Biochemist: A histidine on a target strand meets the helix of our 64-residue minibinder. The target is a CarD-like/TRCF RNAP-interacting domain-containing protein from Bacillota.

Target sequence: MFDIGDRVVYPMHGAGIIEAIEEREVLGESHQYYVMNIPVGNMKVYIPLKNVNQLGIRGVISSEEVPQVLKILENESTLPALAWNRRYRANMDRIKSGDIYSVAEVVRSLSQRDREKGLSTGEKKMYDNAYQILVSELILAEGVQADEMSERIKGLLA

Starting binder: QNITLEEAKEFIEDAIESDEDLGFTLLRLKYYFDDDGNFAVEFQLRKKDIKIPVIIVENKKNLQ

Computed backbone of the complex, before any changes:
């Protein structure tokens, strides 16, 4: 159960702020909806109150956790010696988990791979999605603008 | 501020893909322009026996 003003994450879509609770008729049925504004991507999403758990909606991390998430981006590691199909699946599973630490690790490892070997088209799309998700949550956690956070992330990945 | 057919298709595909990656199936969709002129899509998603109606709106006015 969330209140107006709560900062929440819709997995795979991004983080936003609950601006209202409205009753709406959708496809012939009337339900109550959270109205959630997701600033990265400029989206508004209507989520039925009774389905928040099935959609995996969760609270945004605290501002105190942001440095720990960003610390992951500074790590250098040996890239796994897995077949690319298994690497791709493992990264997708990390992004789907909704855990922002896992998302940060995907961003870090794909950034490192791009520097060393280059990314496939599918990996570039995955990187862009993971990067956008990461920025989306961290800006709401810290209360900063997307450009500012993106500059910090790119500096850490350089 | 007219969305092109290609832009509308891309918006719909991107909006659905995220939920399909989470294991939902799209049952139906309906699209329209809201009172502010934004492109809106109503989705009926399904996972097992649960049907979830969601709306996703592209808010073009905030892209300035």
């Amino acid at each position: 159960m969330f209140d107006i003003g709560d900062r929440v994450v819709y997995p795979m879509h991004g983080a936003g702020i609950i601006e209202a609770i409205e009753e709406r008729e959708v496809l012939g049925e009337s339900h109550q909806y959270y109205v959630m504004n997701i600033p990265v991507g400029n989206m508004k999403v209507y989520i039925p109150l009774k389905n928040v758990n099935q959609l995996g909606i969760r609270g945004v991390i605290s501002s105190e956790e942001v440095p720990q998430v960003l610390k992951i981006l500074e790590n250098e590691s040996t890239l796994p010696a897995l077949a690319w199909n298994r690497r791709y699946r493992a990264n997708m599973d990390r992004i789907k988990s909704g855990d922002i630490y896992s998302v940060a690790e995907v961003v870090r490892s794909l950034s490192q791979r791009d520097r060393e070997k280059g990314l496939s088209t599918g990996e570039k799309k995955m990187y862009d999605n993971a990067y956008q998700i990461l920025v989306s949550e961290l800006i709401l956690a810290e209360g900063v603008q997307a450009d500012e956070m993106s500059e910090r992330i790119k500096g850490l990945l350089a | 501020q007219n969305i092109t057919l290609e832009e509308a298709k891309e918006f719909i595909e991107d909006a659905i893909e995220s939920d399909e990656d989470l294991g939902f199936t799209l049952l139906r969709l309906k699209y329209y322009f809201d009172d502010d002129g934004n492109f809106a899509v109503e989705f009926q998603l399904r996972k097992k026996d649960i049907k979830i109606p969601v709306i996703i709106v592209e808010n073009k006015k905030n892209l300035q």

How do they fit together?

Structural biologist: Every structure and outcome here is a computational prediction, and none comes from an assay. That histidine, target His13, hydrogen-bonds with binder Asp19. Meanwhile, the binder's third strand pairs with the target backbone at Asn42, Lys44 and Tyr46. Each candidate is built on the incumbent, the best design so far, and compared with it.

Biochemist: What does p.Leu63Ile do in the binder's tail?

Structural biologist: It scores level with the starting design, which stays. Leucine only grazes target Asn42 and isoleucine finds no lasting partner, so little seems at stake.

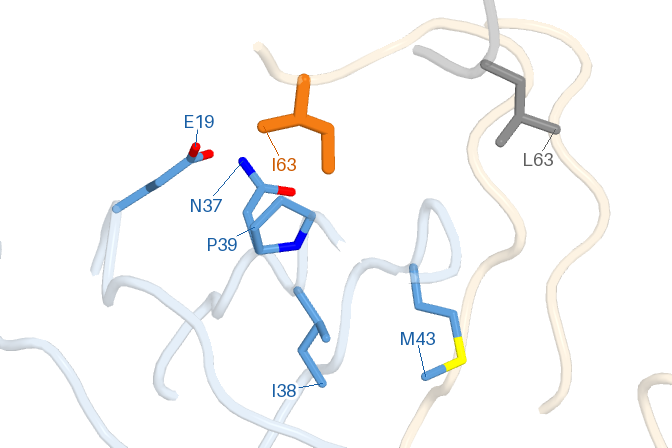
Overlay of p.Leu63Ile, with the old side chain gray, the new one orange, and target residues including Pro39 and Met43 blue. In every panel, a dashed line is a polar contact in that particular model; the description keeps to bonds found in a majority of the models.

Biochemist: And p.Lys60Leu, just past the third strand?

Structural biologist: Predicted affinity rises, making this the incumbent. Neither residue holds a steady target contact, so local contacts don't explain the gain. The pose shifts: binder Glu42 gains a salt bridge to target Arg24, while binder Asp19 loses a hydrogen bond to target Tyr10.

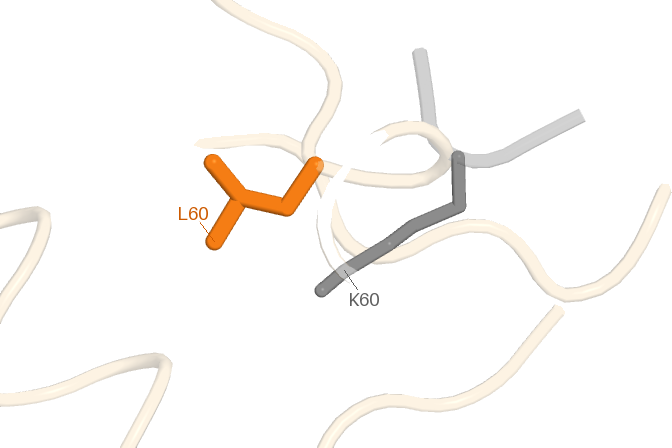
Overlay of p.Lys60Leu, with no target residue near enough to draw.

Biochemist: What about p.Ile56Arg, within that strand?

Structural biologist: Predicted binding is about unchanged, and isoleucine stays. It lies against target His13, Met43 and Val45, whereas arginine, in a shifted pose, pairs backbones with target Tyr46. Repulsion from nearby target Arg24 may offset that new bond.

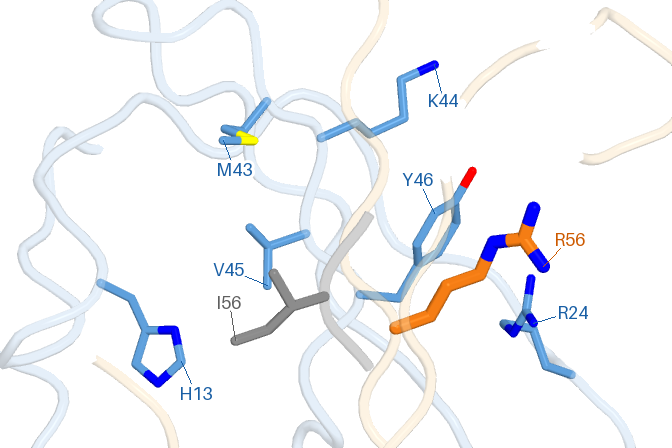
The p.Ile56Arg site with target His13, Arg24, Met43, Val45 and Tyr46.

Biochemist: How does p.Leu22Pro/p.Arg46Gln/p.Lys61Asn fare?

Structural biologist: It roughly ties the incumbent and isn't kept. In the binder's helix, Leu22 rests on target Met12 and Lys96, but proline only brushes the lysine. Glutamine in the second strand loses a faint contact with target Leu27. The tail's new asparagine hydrogen-bonds to target Asn42, but binder Asn59 loses its backbone bond there, perhaps an even trade.

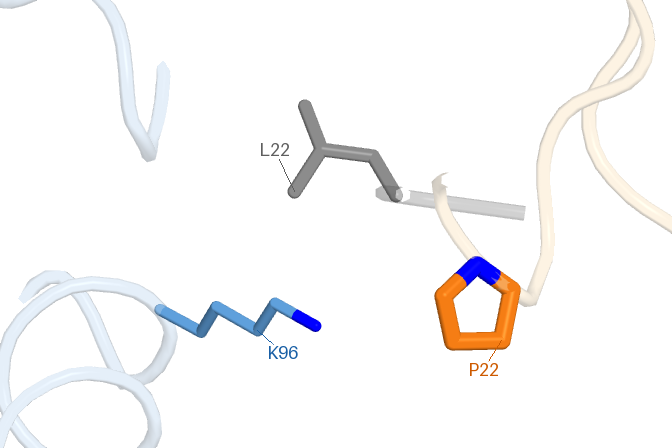
Overlay of p.Leu22Pro beside target Lys96.

Biochemist: And p.Asp14Gln/p.Phe24Tyr/p.Ile52Leu?

Structural biologist: Predicted affinity hardly moves, so the incumbent stands. Glutamine removes a salt bridge from the helix to target Lys125. In the binder's loops, tyrosine trades contact with target Leu55 for a hydrogen bond to target Tyr10, and leucine still touches target His31 and Pro48. These effects may cancel.

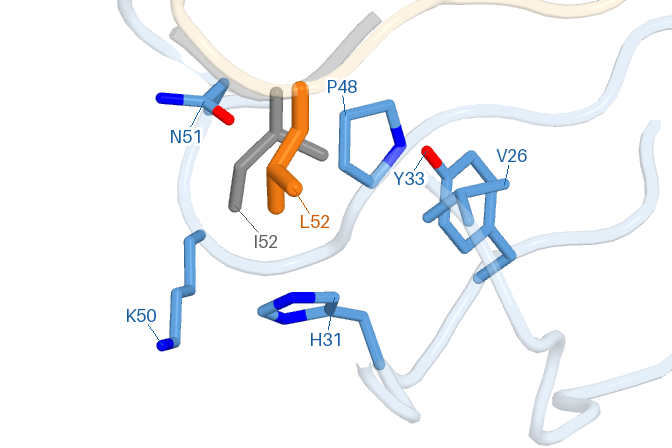
The p.Ile52Leu site with target His31, Pro48 and Lys50.

Biochemist: What comes of p.Ser18Asn/p.Asp21His/p.Val54Pro?

Structural biologist: This candidate scores above the incumbent and replaces it. On the helix, two glancing contacts become firmer: asparagine settles against target Met12, and histidine against target Met92, its backbone bonding to target Lys96. In the loop before the third strand, valine touches target Tyr10 and Leu55, whereas proline meets target Val26 and Leu27 and makes a backbone bond to target Tyr33.

The strand pairing also slips by one residue relative to the start, so binder Ile56 and Glu58 partner target Tyr46 and Lys44. Proline's rigid ring may favor that arrangement, but no mutation can be credited alone.

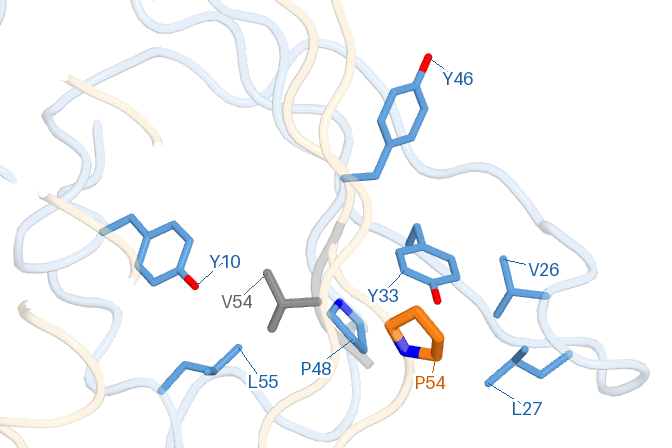
The p.Val54Pro site with target Tyr10, Val26, Leu27, Tyr33 and Leu55.

Biochemist: What about p.Asp19Phe, on the helix?

Structural biologist: It is predicted to weaken binding sharply and is dropped. Aspartate's hydrogen bond to target His13 gives way to nonpolar contact with target Leu55, and the helix loses contacts with target Met43, Lys125 and Gln132. A greasy ring apparently cannot replace that polar anchor.

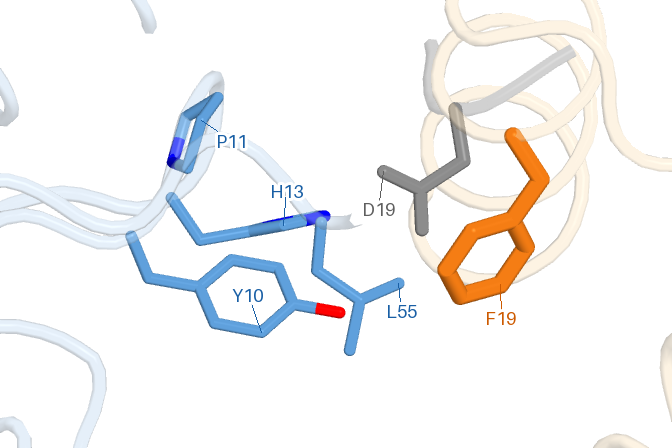
The p.Asp19Phe site with target Tyr10, Pro11, His13 and Leu55.

Biochemist: And p.Ala15Val, a turn earlier?

Structural biologist: Predicted affinity falls steeply, so alanine stays. Both residues touch target His13, but with valine, binder Phe11, Ile12 and Phe43 lose their respective target partners Gln132, Met43 and His13. The branched side chain probably props the surfaces apart.

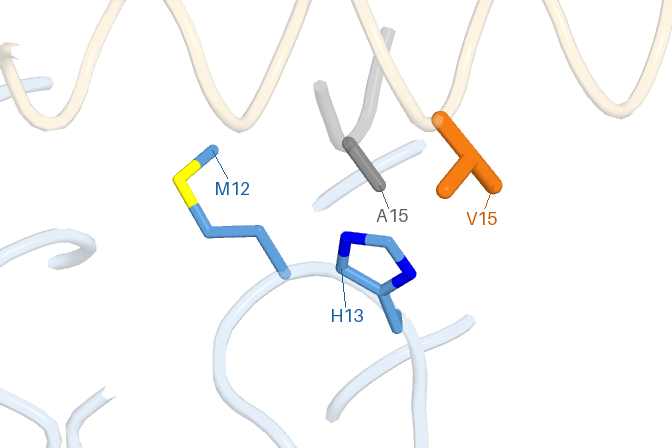
The p.Ala15Val site with target Met12 and His13.

Biochemist: What happens with p.Ala15Val/p.Leu22Gln/p.Arg28Lys?

Structural biologist: It scores far below the incumbent and is set aside. Valine still meets target His13. Glutamine bonds to the backbone of target Lys96 but gives up target Met12, and lysine in the first strand scarcely reaches target Leu27, where arginine rests. Given its effect alone, valine could account for the loss.

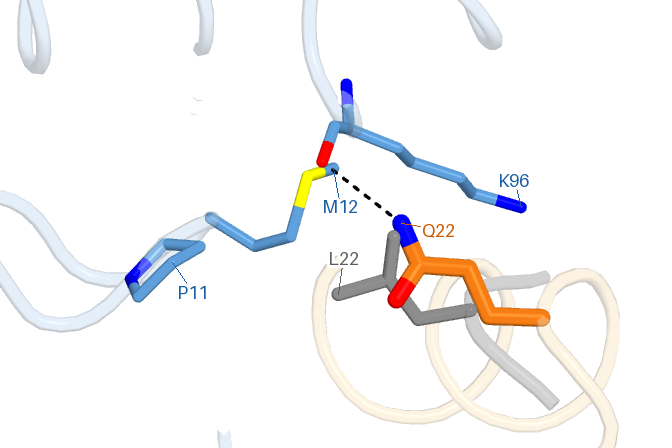
The p.Leu22Gln site with target Pro11, Met12 and Lys96.

Biochemist: And p.Gln1Met/p.Asp19Phe/p.Ile56Phe?

Structural biologist: That combination is computed to be highly unfavorable and is discarded. No reliable pose emerges, so I can't describe new contacts. The original N-terminal glutamine only skims the target, while aspartate bonds to target His13 and isoleucine pairs with target Tyr46. Replacing the aspartate is a plausible cause, since that is costly by itself.

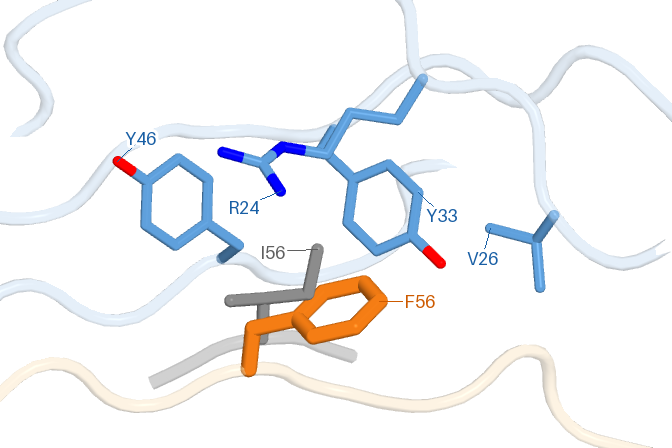
The p.Ile56Phe site with target Arg24, Val26, Tyr33 and Tyr46.

Biochemist: How does p.Ile56Arg do on the present incumbent?

Structural biologist: Here predicted affinity falls, and isoleucine remains. Both residues lie against target Arg24 and Tyr46 and make the backbone bond, but arginine puts two positive charges together. Helix contacts with target His13, Met43 and Gln132 also vanish. Unlike before, isoleucine already has the Tyr46 pairing, so arginine may offer little to offset the repulsion.

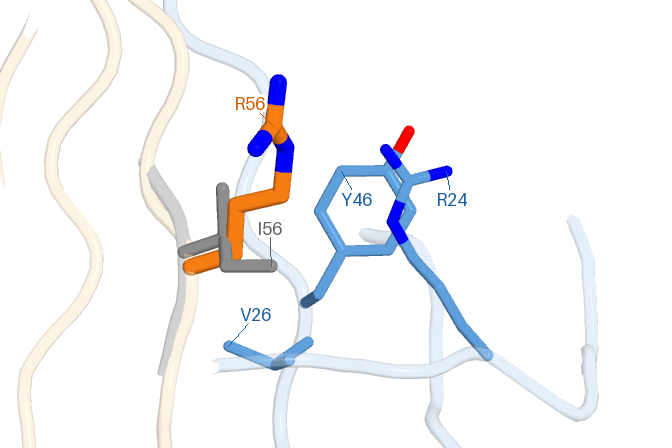
The p.Ile56Arg site with target Arg24, Val26 and Tyr46.

Biochemist: What of p.Ala15Tyr/p.Ile50Ser/p.Ile56Phe?

Structural biologist: It scores below the incumbent and isn't adopted. Tyrosine adds a hydrogen bond to target His13, and phenylalanine extends its reach to target Val26 and Tyr33. However, serine loses a loop contact with target Gln54, and the helix loses contacts with target Met12, Met43 and Gln132. Bulk at binder position 15 may be responsible, though this candidate doesn't isolate it.

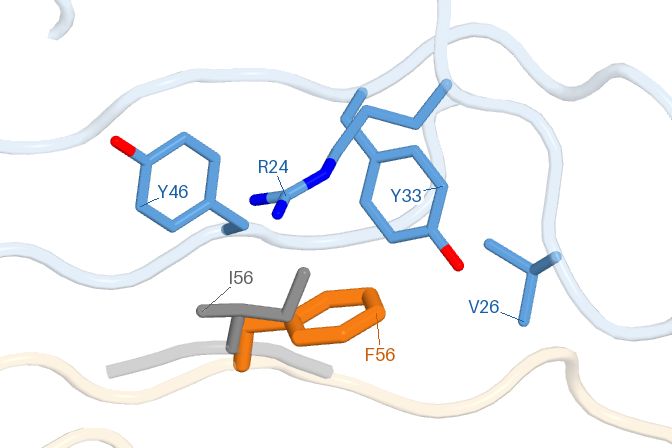
A view of p.Ile56Phe among target Arg24, Val26, Tyr33 and Tyr46.

Biochemist: And p.Ala15Leu/p.Gln44Met/p.Asn62Arg?

Structural biologist: Binding is predicted to weaken greatly, so the incumbent holds. The binder docks differently, with the second strand's new methionine on target His13, Met43 and Val45, whereas glutamine only grazes target Leu27. Leucine loses alanine's contact with target His13, and the tail's arginine has no stable partner. Crowding by leucine or competition from methionine could drive the rearrangement.

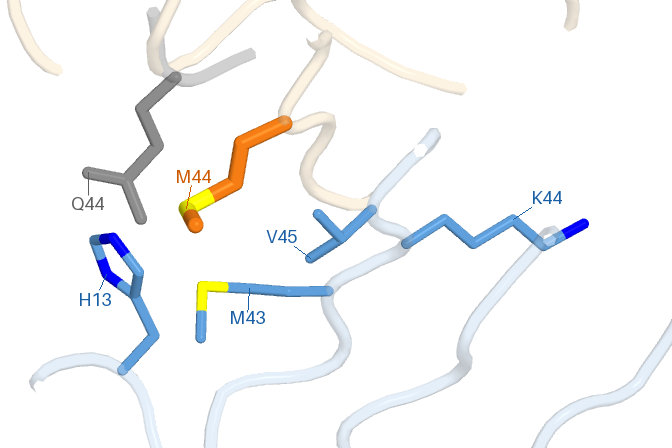
Overlay of p.Gln44Met with target His13, Met43, Lys44 and Val45.

Biochemist: What does p.Asn62Glu do in the tail?

Structural biologist: It is computed to be about neutral and isn't retained. Either residue merely brushes target Asn42, so the added charge seems to matter little, although binder Asn59 loses a hydrogen bond to that residue's backbone.

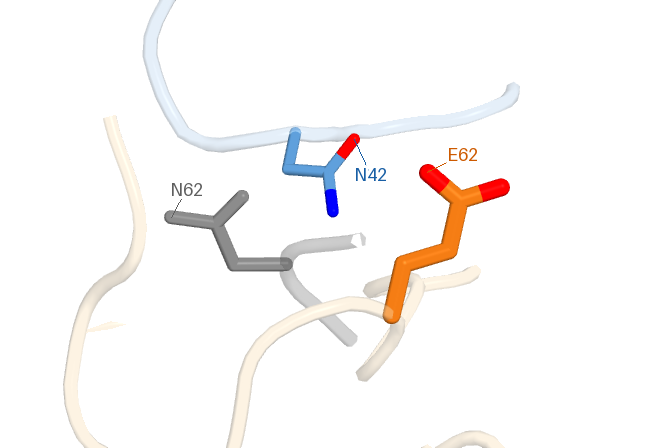
The p.Asn62Glu site beside target Asn42.

Biochemist: How about p.Glu10Phe, on the helix?

Structural biologist: The candidate scores alongside the incumbent, which stays. Glutamate has no persistent target contact, while phenylalanine leans on target Lys125. Touching a flexible lysine probably adds little.

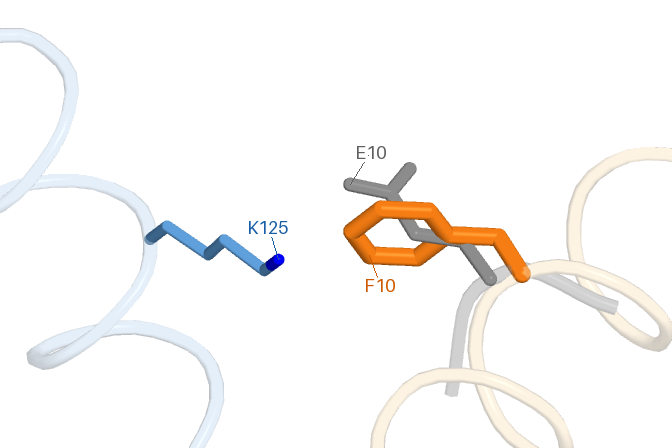
The p.Glu10Phe site beside target Lys125.

Biochemist: And p.Glu58Ile, in the third strand?

Structural biologist: The mutation is computed to be unfavorable, so glutamate stays. It pairs backbones with target Lys44 and lies against target Tyr46, whereas isoleucine meets target Met43. The pose shifts, and binder Phe11, Ile12 and Ala15 lose their contacts. A hydrophobic side chain may draw the strand out of alignment.

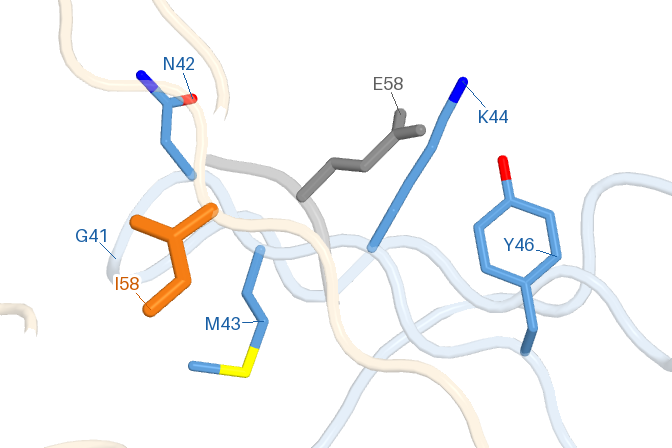
The p.Glu58Ile site with target Met43, Lys44 and Tyr46.

Biochemist: Which design comes out best overall?

Structural biologist: The one carrying p.Ser18Asn/p.Asp21His/p.Val54Pro/p.Lys60Leu. It scores far above the start, and its interface is predicted with confidence.

Its sequence: QNITLEEAKEFIEDAIENDEHLGFTLLRLKYYFDDDGNFAVEFQLRKKDIKIPPIIVENLKNLQ

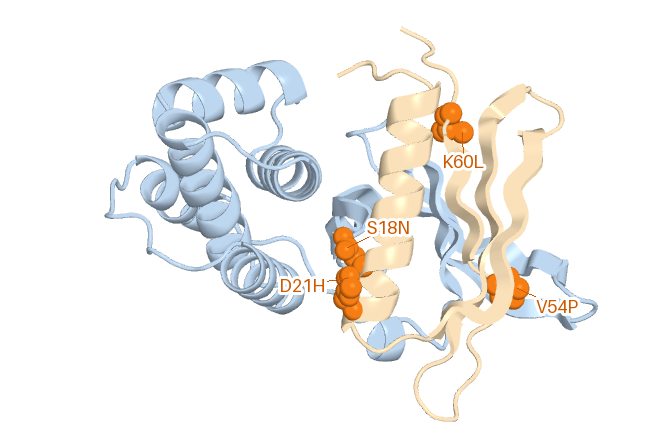
The whole final complex, with the target pale blue, the binder pale orange and side chains that differ from the start as orange spheres.

Biochemist: So what does this target want from a binder?

Structural biologist: The predictions favor a helix seated closely against target His13, with small Ala15 and hydrogen-bonding Asp19 on the binder. Hydrophobic binder residues Phe11 and Ile12 extend that surface to target Gln132 and Met43. They also favor a strand paired with target Asn42, Lys44 and Tyr46, with nonpolar isoleucine at binder position 56 and glutamate at 58. Binder Asn18, His21 and Pro54 are favored as a group, and Leu60 helps for reasons that remain unclear.

Changes at binder positions 10, 62 and 63 can be tolerated. The predictions argue against bulk at binder position 15, a nonpolar ring at 19, isoleucine at 58, and a positive charge at 56 facing target Arg24.